# Shaping an antibody against dihydroneopterin aldolase

The target is dihydroneopterin aldolase from Burkholderiaceae: MNVTKGEPEIEWEVVIDRLRADTRIGIHDHERAPQPVVIDAVLRCRAHALPERIDDCLDYDAFCRLLRAHLERQTHTDLVERLAADLLVLAFERFSMLDDASLTVYKPHAVRAAESVGVRLHWRRADYAKATCDALSAFA

The starting antibody Fv, numbered sequentially along each chain: VH: QITLKESGPTLVKPTQTLTLTCTFSGFSLSFSVNEFSWIRQPPGKALEWLASIEGGKDPHYNPSLKSRLTVTKDTSKNQVVLTMTNMDPVDTATYYCARELVFGFDYWGQGTLVTVSS VL: DIQMTQSPSSLSTSVGDRVTITCRASQDVSPDVAWYQQKPGKAPKLLIYDANFLHSGVASRFSGSGSGTDFTFTISSLQPEDVATYFCQQYYKLPPTFGQGTKLEIK

The two are predicted to dock like this:
């Protein structure tokens, strides 16, 4: 008699190193024009089996195009912390297989003494759900 | 589970001001990735974009209609309001509110037909 | 404003046939083109974004292609539920503008 073990859960991390874009970010008057930013991201997904089709995977080309398009089209954001949250909302909404994401937004020209400074935000799907739920909490 | 719903009058007389409200759920305008638009469709004709509003930002208006349009939002009520002045029979159309998440309008309200006649 | 011109204005064909609809922009808008399906009395439904990406939950028989000013929407094997009006939209520049549509019918 054979009791079937569940198939192992397989976890992948999609890694995005130094995705470049121009965006309007910051509180100073000269920051109303686009400036370079750099995005690092680690995206965690789970599956029951090895993927056999592109639809079974997180499409990292689609992810990068999505983030760059938003960054280059958005009108302005004051705080890098808000921008990072906006990008994670976008990621979790568009990629339903995403369990966990870490995203860093760098401003490479913000501090002359540093090569780059940035803000990192890490969300699990539950954190995304809470963030969007809190934003909706007035009435349903 | 994103939903949008238009509400307001279905009959308006020429020269009057139209006020439509879109009530939405499942997303927040406090995040700048959510862009909200008003779009209309005259019977049997192409869609025409009227205005948009990005979270926390000033609205953008169709230049051909800019003098007649005002969009305001109330994030505490999850509502966006369109005001269009000096209505004319040519403005008879189904008015939609829609959400854009970067690429195209992925969620639409059911639409409301607004008829402009005496 | 950027004009989006669709061809043909209407099309009647058989279940199982390949359907091709074209959209020409008055200037380069690549890849900022979306395709929508609209059934009578209903709101539009997004099918294709960024010229060739299939929106979530949309059947794989739908596809898009093209660049520059010329864009194509394809249904690989027409199904009865595909009877609708189809139209393109550019979002390269404000105001976003829509094609006038192609009414698709089954013989």
């Amino acid at each position: 008699m054979n009791v079937t073990k569940g198939e192992p859960e397989i976890e992948w991390e999609v890694v995005i190193d130094r995705l470049r874009a121009d965006t309007r970010i910051g509180i100073h008057d000269h920051e109303r024009a686009p400036q370079p930013v750099v995005i690092d991201a680690v995206l965690r997904c789970r599956a029951h089996a090895l993927p056999e089709r592109i639809d079974d995977c997180l499409d990292y080309d689609a992810f990068c195009r999505l983030l760059r398009a938003h960054l280059e089209r958005q009108t302005h954001t004051d705080l890098v912390e808000r921008l990072a949250a906006d990008l994670l909302v976008l990621a979790f909404e568009r990629f339903s297989m995403l369990d966990d994401a870490s995203l860093t937004v760098y401003k490479p020209h913000a501090v002359r003494a540093a090569e780059s400074v940035g803000v990192r935000l890490h969300w699990r799907r539950a954190d995304y759900a809470k963030a969007t739920c809190d934003a909706l909490s007035a009435f349903a | 589970q994103i939903t949008l719903k238009e509400s307001g009058p279905t009959l308006v007389k020429p020269t009057q001001t139209l006020t439509l409200t879109c009530t939405f759920s499942g997303f927040s305008l406090s995040f700048s990735v959510n862009e909200f638009s008003w779009i209309r469709q005259p019977p049997g004709k192409a869609l025409e974009w009227l205005a948009s509003i990005e979270g926390g930002k000033d609205p953008h208006y169709n230049p051909s209609l800019k003098s007649r349009l005002t969009v305001t939002k109330d994030t505490s009520k999850n509502q966006v309001v369109l005001t269009m002045t000096n209505m004319d029979p040519v403005d008879t159309a189904t008015y939609y509110c829609a959400r854009e998440l970067v690429f195209g309008f992925d969620y639409w309200g059911q639409g409301t037909l607004v008829t402009v006649s005496s | 404003d950027i004009q989006m011109t669709q061809s043909p204005s209407s099309l009647s064909t058989s279940v199982g046939d390949r359907v091709t609809i074209t959209c020409r922009a008055s200037q380069d808008v690549s890849p900022d083109v979306a395709w929508y399906q609209q059934k009578p009395g209903k709101a539009p439904k997004l099918l294709i974004y960024d010229a060739n990406f299939l929106h979530s939950g949309v059947a794989s028989r739908f596809s898009g292609s093209g660049s520059g000013t010329d864009f194509t929407f394809t249904i690989s094997s027409l199904q009865p539920e595909d009877v609708a009006t189809y139209f393109c939209q550019q979002y390269y520049k404000l105001p976003p503008t829509f094609g006038q549509g192609t009414k698709l019918e089954i013989k």

Every structure and binding outcome here is computed rather than measured.

## The heavy-chain loops

What does heavy S30K/K57L do? The backbone of heavy Ser30 hydrogen-bonds to target Arg82, and heavy Lys57 bonds to the backbone of target His76. The pair is predicted to weaken binding. No reliable pose emerges, though placing lysine near an arginine may cause repulsion.

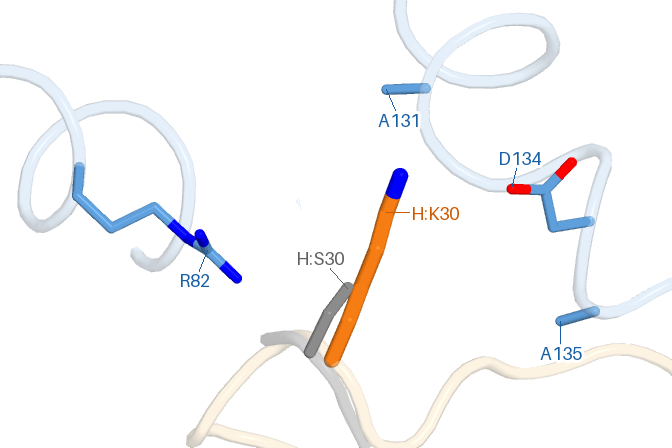
Heavy S30K near target Arg82 and Asp134, with the old side chain gray, the new one orange and target residues blue. Throughout, dashed lines are the polar contacts of just the one model drawn; the text counts only contacts that most of the models share.

What about heavy L101I? The leucine rests against target Leu90 and Glu93, its backbone bonding to target Arg94. This edit is expected to hurt, and the pose is too uncertain to say why. The starting antibody remains the template, the best design so far.

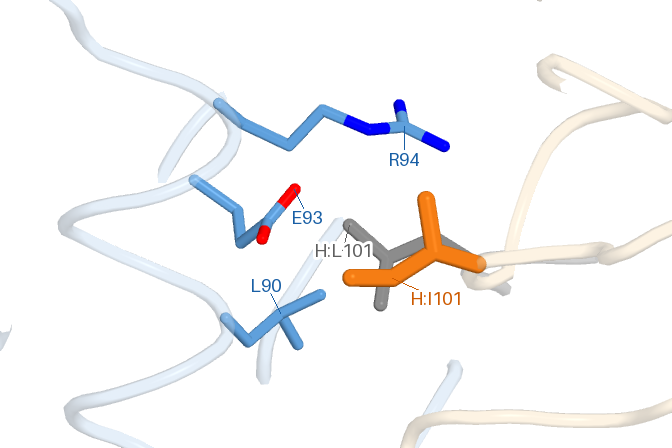
Heavy L101I beside target Leu90, Glu93 and Arg94.

How does heavy N34F fare, replacing an asparagine with no lasting target contact? It is expected to enhance affinity and becomes the template. The ring lies against target Val89 and Glu93, probably burying surface that went unused. Elsewhere, heavy Phe103 gains a backbone bond to target Arg94, while heavy Val102 leaves target His70.

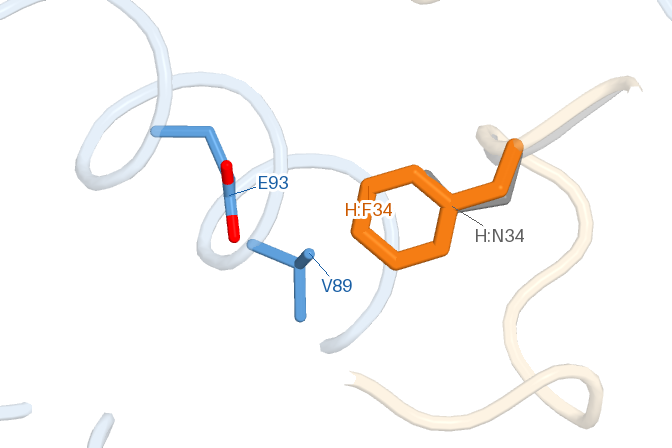
Heavy N34F with target Val89 and Glu93.

What follows from heavy L29M/K57D/F103L? Heavy Leu29 has no stable partner, Lys57 now bonds to target Thr75, and Phe103 sits against target Leu66 and Ala69. The design is predicted to strengthen binding, and all three edits carry forward. Heavy Leu103 keeps the ring's contacts, while Met29 and Asp57 make no steady ones. Light Tyr49 reaches target Leu66, light His55 bonds to target Arg94, and heavy Val102 regains target His70. The smaller leucine may let its neighbours settle closer, though its effect is not isolated.

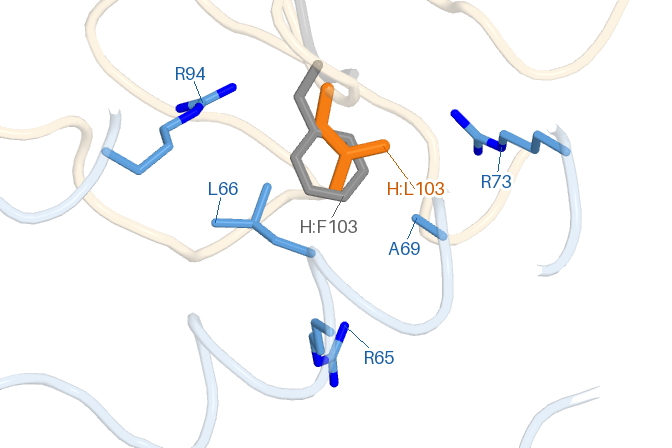
Heavy F103L among target Leu66, Ala69 and Arg94.

Where does heavy F27R/D58N lead? The phenylalanine only grazes target Glu93, Thr132 and Leu136, and the aspartate brushes target Thr75. These edits are expected to help and join the template. Heavy Arg27 forms a salt bridge with target Glu93 and a hydrogen bond with Tyr128, while heavy Gly26 gains a backbone bond to target Asp134. Heavy Asn58 stays marginal, making the charge pairing the likelier cause.

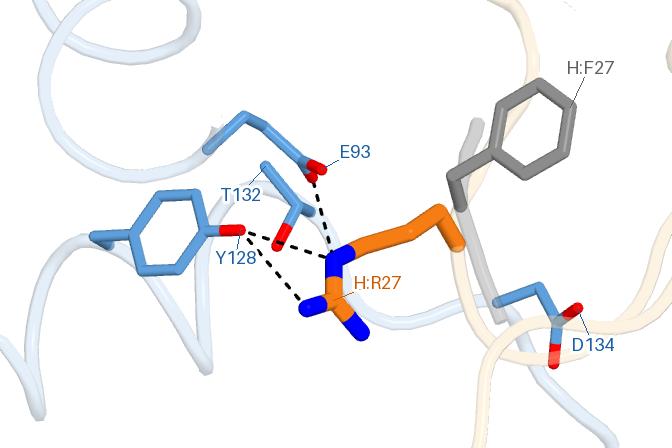
Heavy F27R near target Glu93, Tyr128 and Thr132.

## The CDR-L2 and CDR-H1 flanks

Does light A51G matter, given an alanine with no consistent target contact? Predicted binding is about the same, so the template stands. The glycine finds no partner either.

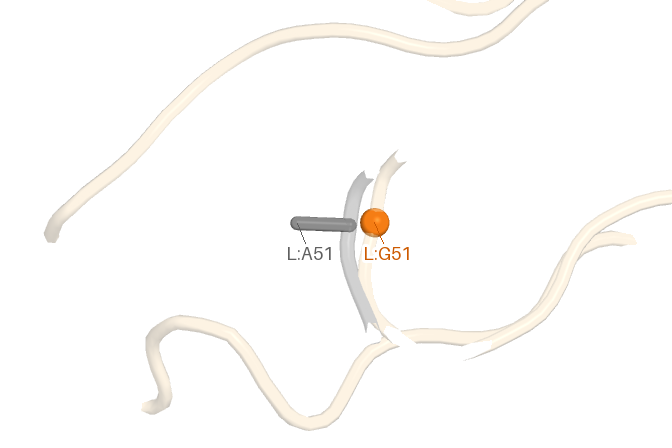
Light A51G, with no target residue close enough to draw.

What if heavy S28D accompanies light Y49D/D50A? Heavy Ser28 bonds backbone to backbone with target Thr132, light Tyr49 leans on target Leu66, and light Asp50 pairs with target Arg65. Expected affinity hardly moves, and the template stays. The Thr132 bond survives, light Asp49 forms a salt bridge to target Arg94, and light Leu54 and Ser56 also bond to that arginine. But the Arg65 bridge disappears, as do heavy-chain bonds to target His70, Arg82 and Arg94. Gains and losses plausibly cancel.

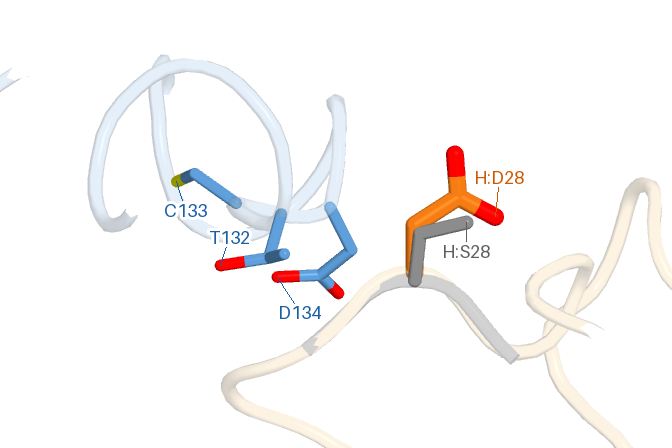
Heavy S28D alongside target Thr132, Cys133 and Asp134.

## The target helix from Arg82 to Arg94

How does the interface take heavy R27N/V33Y/L101W? The arginine holds target Glu93 and Tyr128, the valine nestles among target His70, Asp86, Val89 and Leu90, and the leucine covers target Leu90, Glu93 and Arg94. This design is predicted to weaken binding sharply and is dropped. Without a dependable pose, one can only infer that large rings crowd snug sites while neutral asparagine gives up the salt bridge.

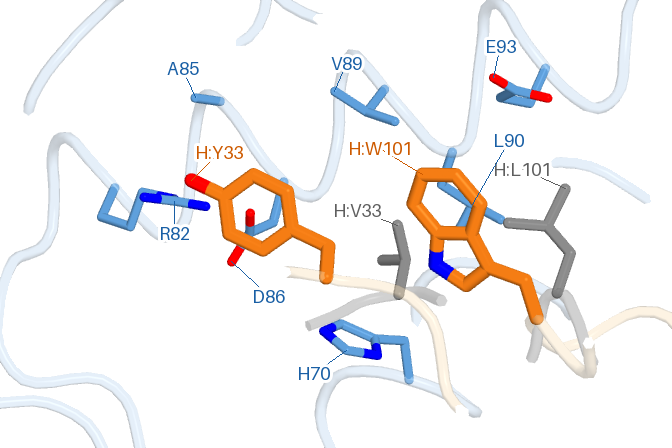
Heavy L101W and V33Y laid onto the template's pose, near target His70, Val89, Leu90 and Glu93.

And heavy G26D/R27H with light Y49R? The glycine's backbone bonds to target Asp134, heavy Arg27 pairs with target Glu93, and the tyrosine touches target Leu66. The combination is expected to reduce affinity greatly, leaving the template in place. Its pose is unresolved, but the new aspartate might repel target Asp134, and mostly uncharged histidine would replace arginine poorly.

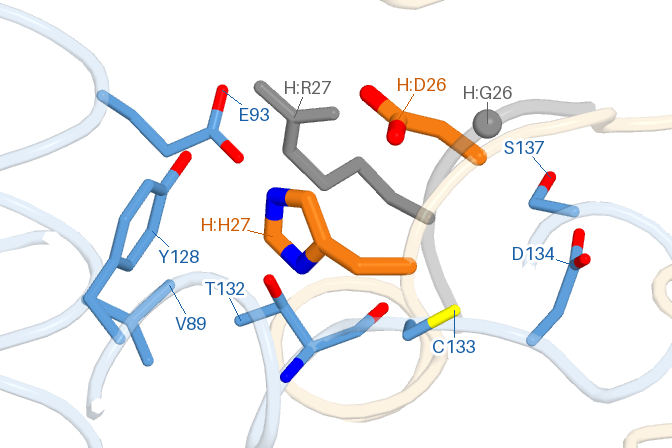
Heavy G26D/R27H laid onto the template's pose, near target Glu93, Tyr128 and Asp134.

What comes of heavy F31W/L101I? The phenylalanine meets target Val89 and Thr132, while the leucine lies along target Leu90, Glu93 and Arg94. Binding is predicted to stay level, and neither edit is kept. Isoleucine preserves the leucine's contacts here, and tryptophan adds target Arg82, Ala85 and Ala131. Contacts lost elsewhere, with target Leu66, His70 and Thr75, may offset this, as may the isoleucine, which was unfavorable alone.

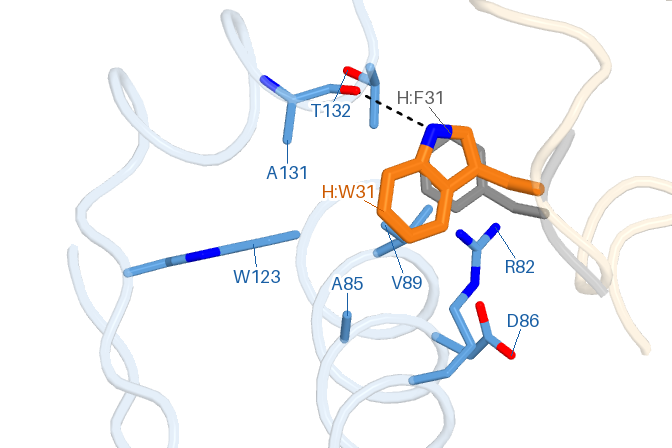
Heavy F31W among target Arg82, Ala85, Val89, Ala131 and Thr132.

## The target stretch from His70 to His76

What effect has heavy S32G/E54D/G56N? The serine hydrogen-bonds to target His70 and Asp86, the glutamate bonds to target Thr75, and heavy Gly56 has no regular partner. Together the edits are expected to enhance affinity, giving a new template. Heavy Asn56 bonds to target Thr75 and the His76 backbone, heavy Gly32 holds target Asp86 through its backbone, and heavy Asp54 merely skims target Thr75. The asparagine's amide may suit this polar loop, although the credit cannot be divided.

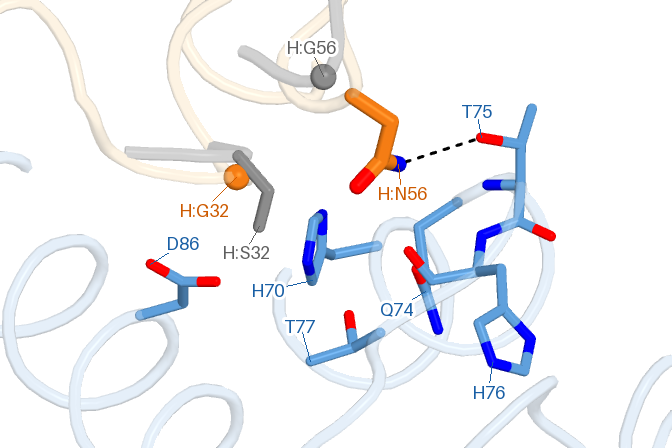
Heavy S32G/G56N with target His70, Thr75, His76 and Asp86.

How about heavy N56F/E100Y/V102E? The asparagine grips that loop, heavy Glu100 forms a salt bridge with target Arg73, and the valine tucks against target Leu66, Ala69, His70 and Leu90. This set is expected to hurt and is discarded. Heavy Phe56 rests on target His76 without the hydrogen bonds, and heavy Tyr100 loses the bridge. Heavy Glu102 bonds to target His70 and Arg94 but abandons Leu66 and Ala69, suggesting that charge fits this greasy patch poorly.

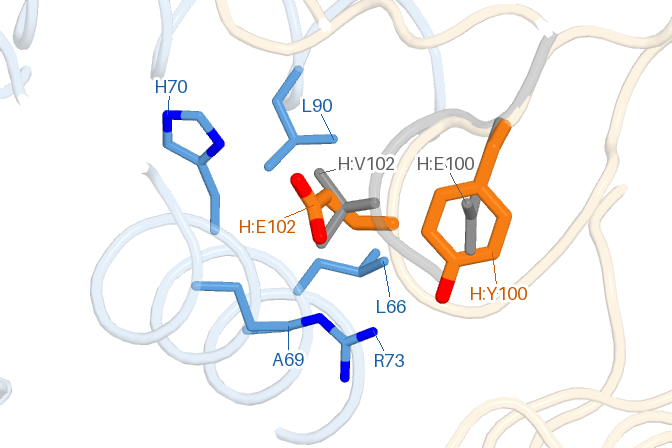
Heavy E100Y/V102E near target Leu66, His70, Arg73 and Leu90.

## Around target Arg65, Leu66, Glu93 and Arg94

What happens with heavy R27H/R99H and light D50Y? Both arginines form salt bridges with target Glu93, and the aspartate forms one with target Arg65. The design is predicted to weaken binding severely and is set aside. Heavy His27 still hydrogen-bonds to target Glu93 and Tyr128, heavy His99 disengages, and light Tyr50 simply lies against target Arg65. Neutral contacts apparently cannot replace all these charge pairs at once.

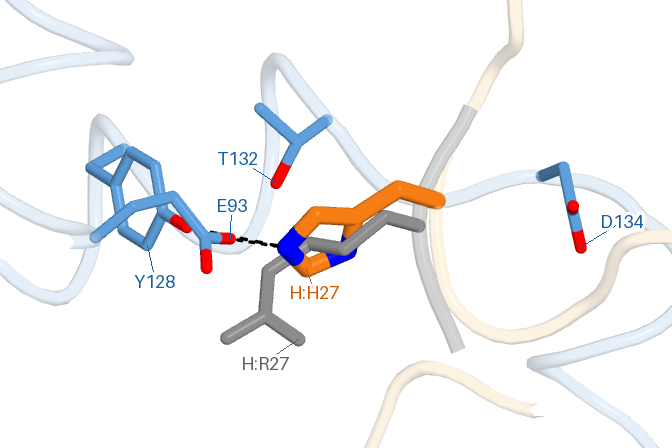
Heavy R27H beside target Glu93, Tyr128 and Thr132.

What does heavy R27F/L103F do by restoring two starting residues? The arginine engages target Glu93 and Tyr128, and the leucine touches target Leu66 and Ala69. The reversal is expected to reduce affinity, so the template holds. Heavy Phe27 only brushes target Thr132. Heavy Phe103 adds target Arg65, but light Tyr49 and Phe53 lose target Leu66 and Asp61, respectively. Both the missing salt bridge and the looser light chain could contribute.

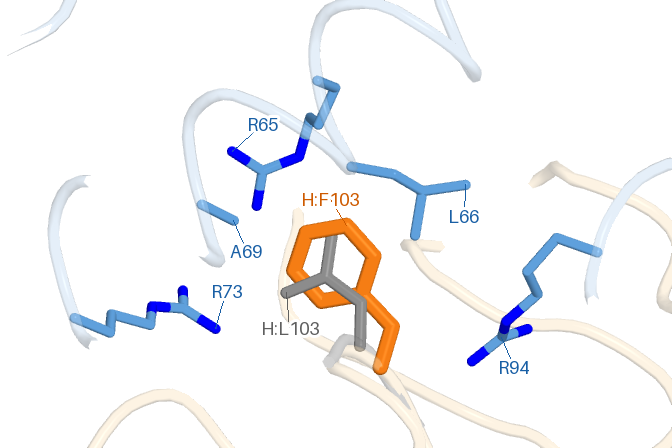
Heavy L103F among target Arg65, Leu66 and Ala69.

What if heavy L103F comes with light D32F instead? The leucine sits on target Leu66 and Ala69, while the aspartate has no persistent contact. This pair is predicted to weaken binding and is not kept. Heavy Phe103 retains the leucine's contacts, and light Phe32 hardly reaches target Arg73. The same light-chain contacts vanish again, supporting the idea that a ring at heavy 103 holds the light chain away.

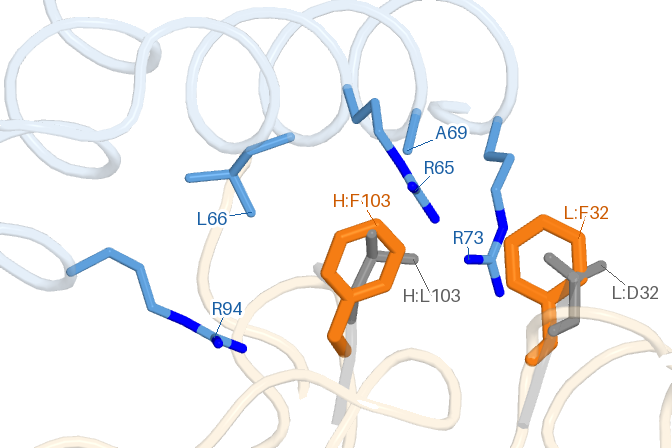
Heavy L103F and light D32F near target Leu66, Ala69 and Arg73.

How does heavy G104I with light H55P/S56I turn out? The histidine lies against target Arg94 and hydrogen-bonds to it, the glycine grazes it, and the serine skims target Arg94 and Ser96. These edits are expected to hurt badly and are dropped. Light Pro55 loses the target, and both isoleucines remain peripheral. Despite some gains in CDR-H1 and CDR-H2, heavy Leu103 lifts off target Leu66 and Ala69. Proline cannot supply histidine's bond, and bulk at heavy 104 may distort CDR-H3.

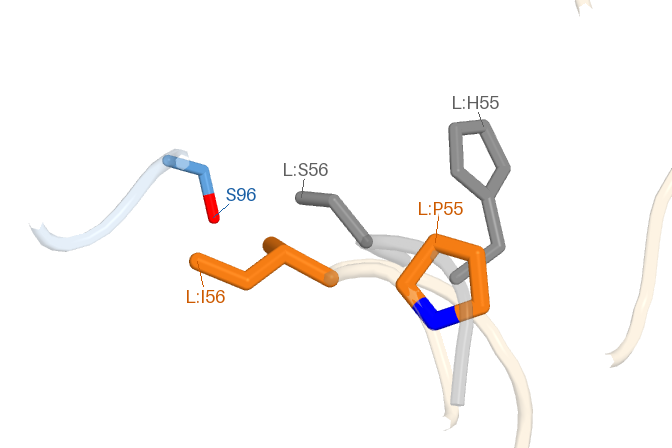
Light H55P/S56I near target Ser96, with the template laid onto the new pose.

## The whole interface

The best design carries heavy F27R/L29M/S32G/N34F/E54D/G56N/K57D/D58N/F103L and is predicted to bind far more strongly than the starting antibody: VH: QITLKESGPTLVKPTQTLTLTCTFSGRSMSFGVFEFSWIRQPPGKALEWLASIDGNDNPHYNPSLKSRLTVTKDTSKNQVVLTMTNMDPVDTATYYCARELVLGFDYWGQGTLVTVSS VL: DIQMTQSPSSLSTSVGDRVTITCRASQDVSPDVAWYQQKPGKAPKLLIYDANFLHSGVASRFSGSGSGTDFTFTISSLQPEDVATYFCQQYYKLPPTFGQGTKLEIK

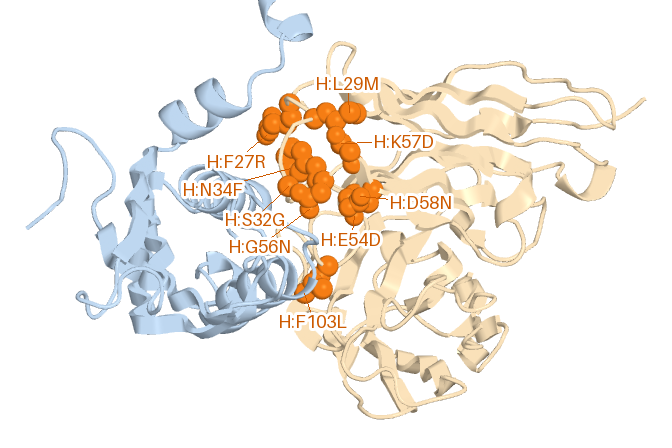
The final complex, with the target pale blue, the binder pale orange and side chains that differ from the start as orange spheres.

The predictions favor a hydrophobic centre of modest side chains: heavy Val33, Leu101, Val102 and Leu103 over target Leu66, Ala69, Val89 and Leu90, with aromatic rings alongside at heavy 31 and 34.

Around it, they favor matched charges and hydrogen bonds. Heavy Arg27 and Arg99 face target Glu93, heavy Glu100 meets target Arg73, heavy Asn56 holds the target's Thr75 loop, and light His55 joins the CDR-H3 backbone at target Arg94. Light Asp50 pairs with target Arg65, though that bridge appears tradeable.

Judging mostly from combined edits, the predictions disfavor rings at heavy 33, 101 and 103, charge at heavy 102, bulk at heavy 104, proline at light 55, and removal of the arginines facing target Glu93.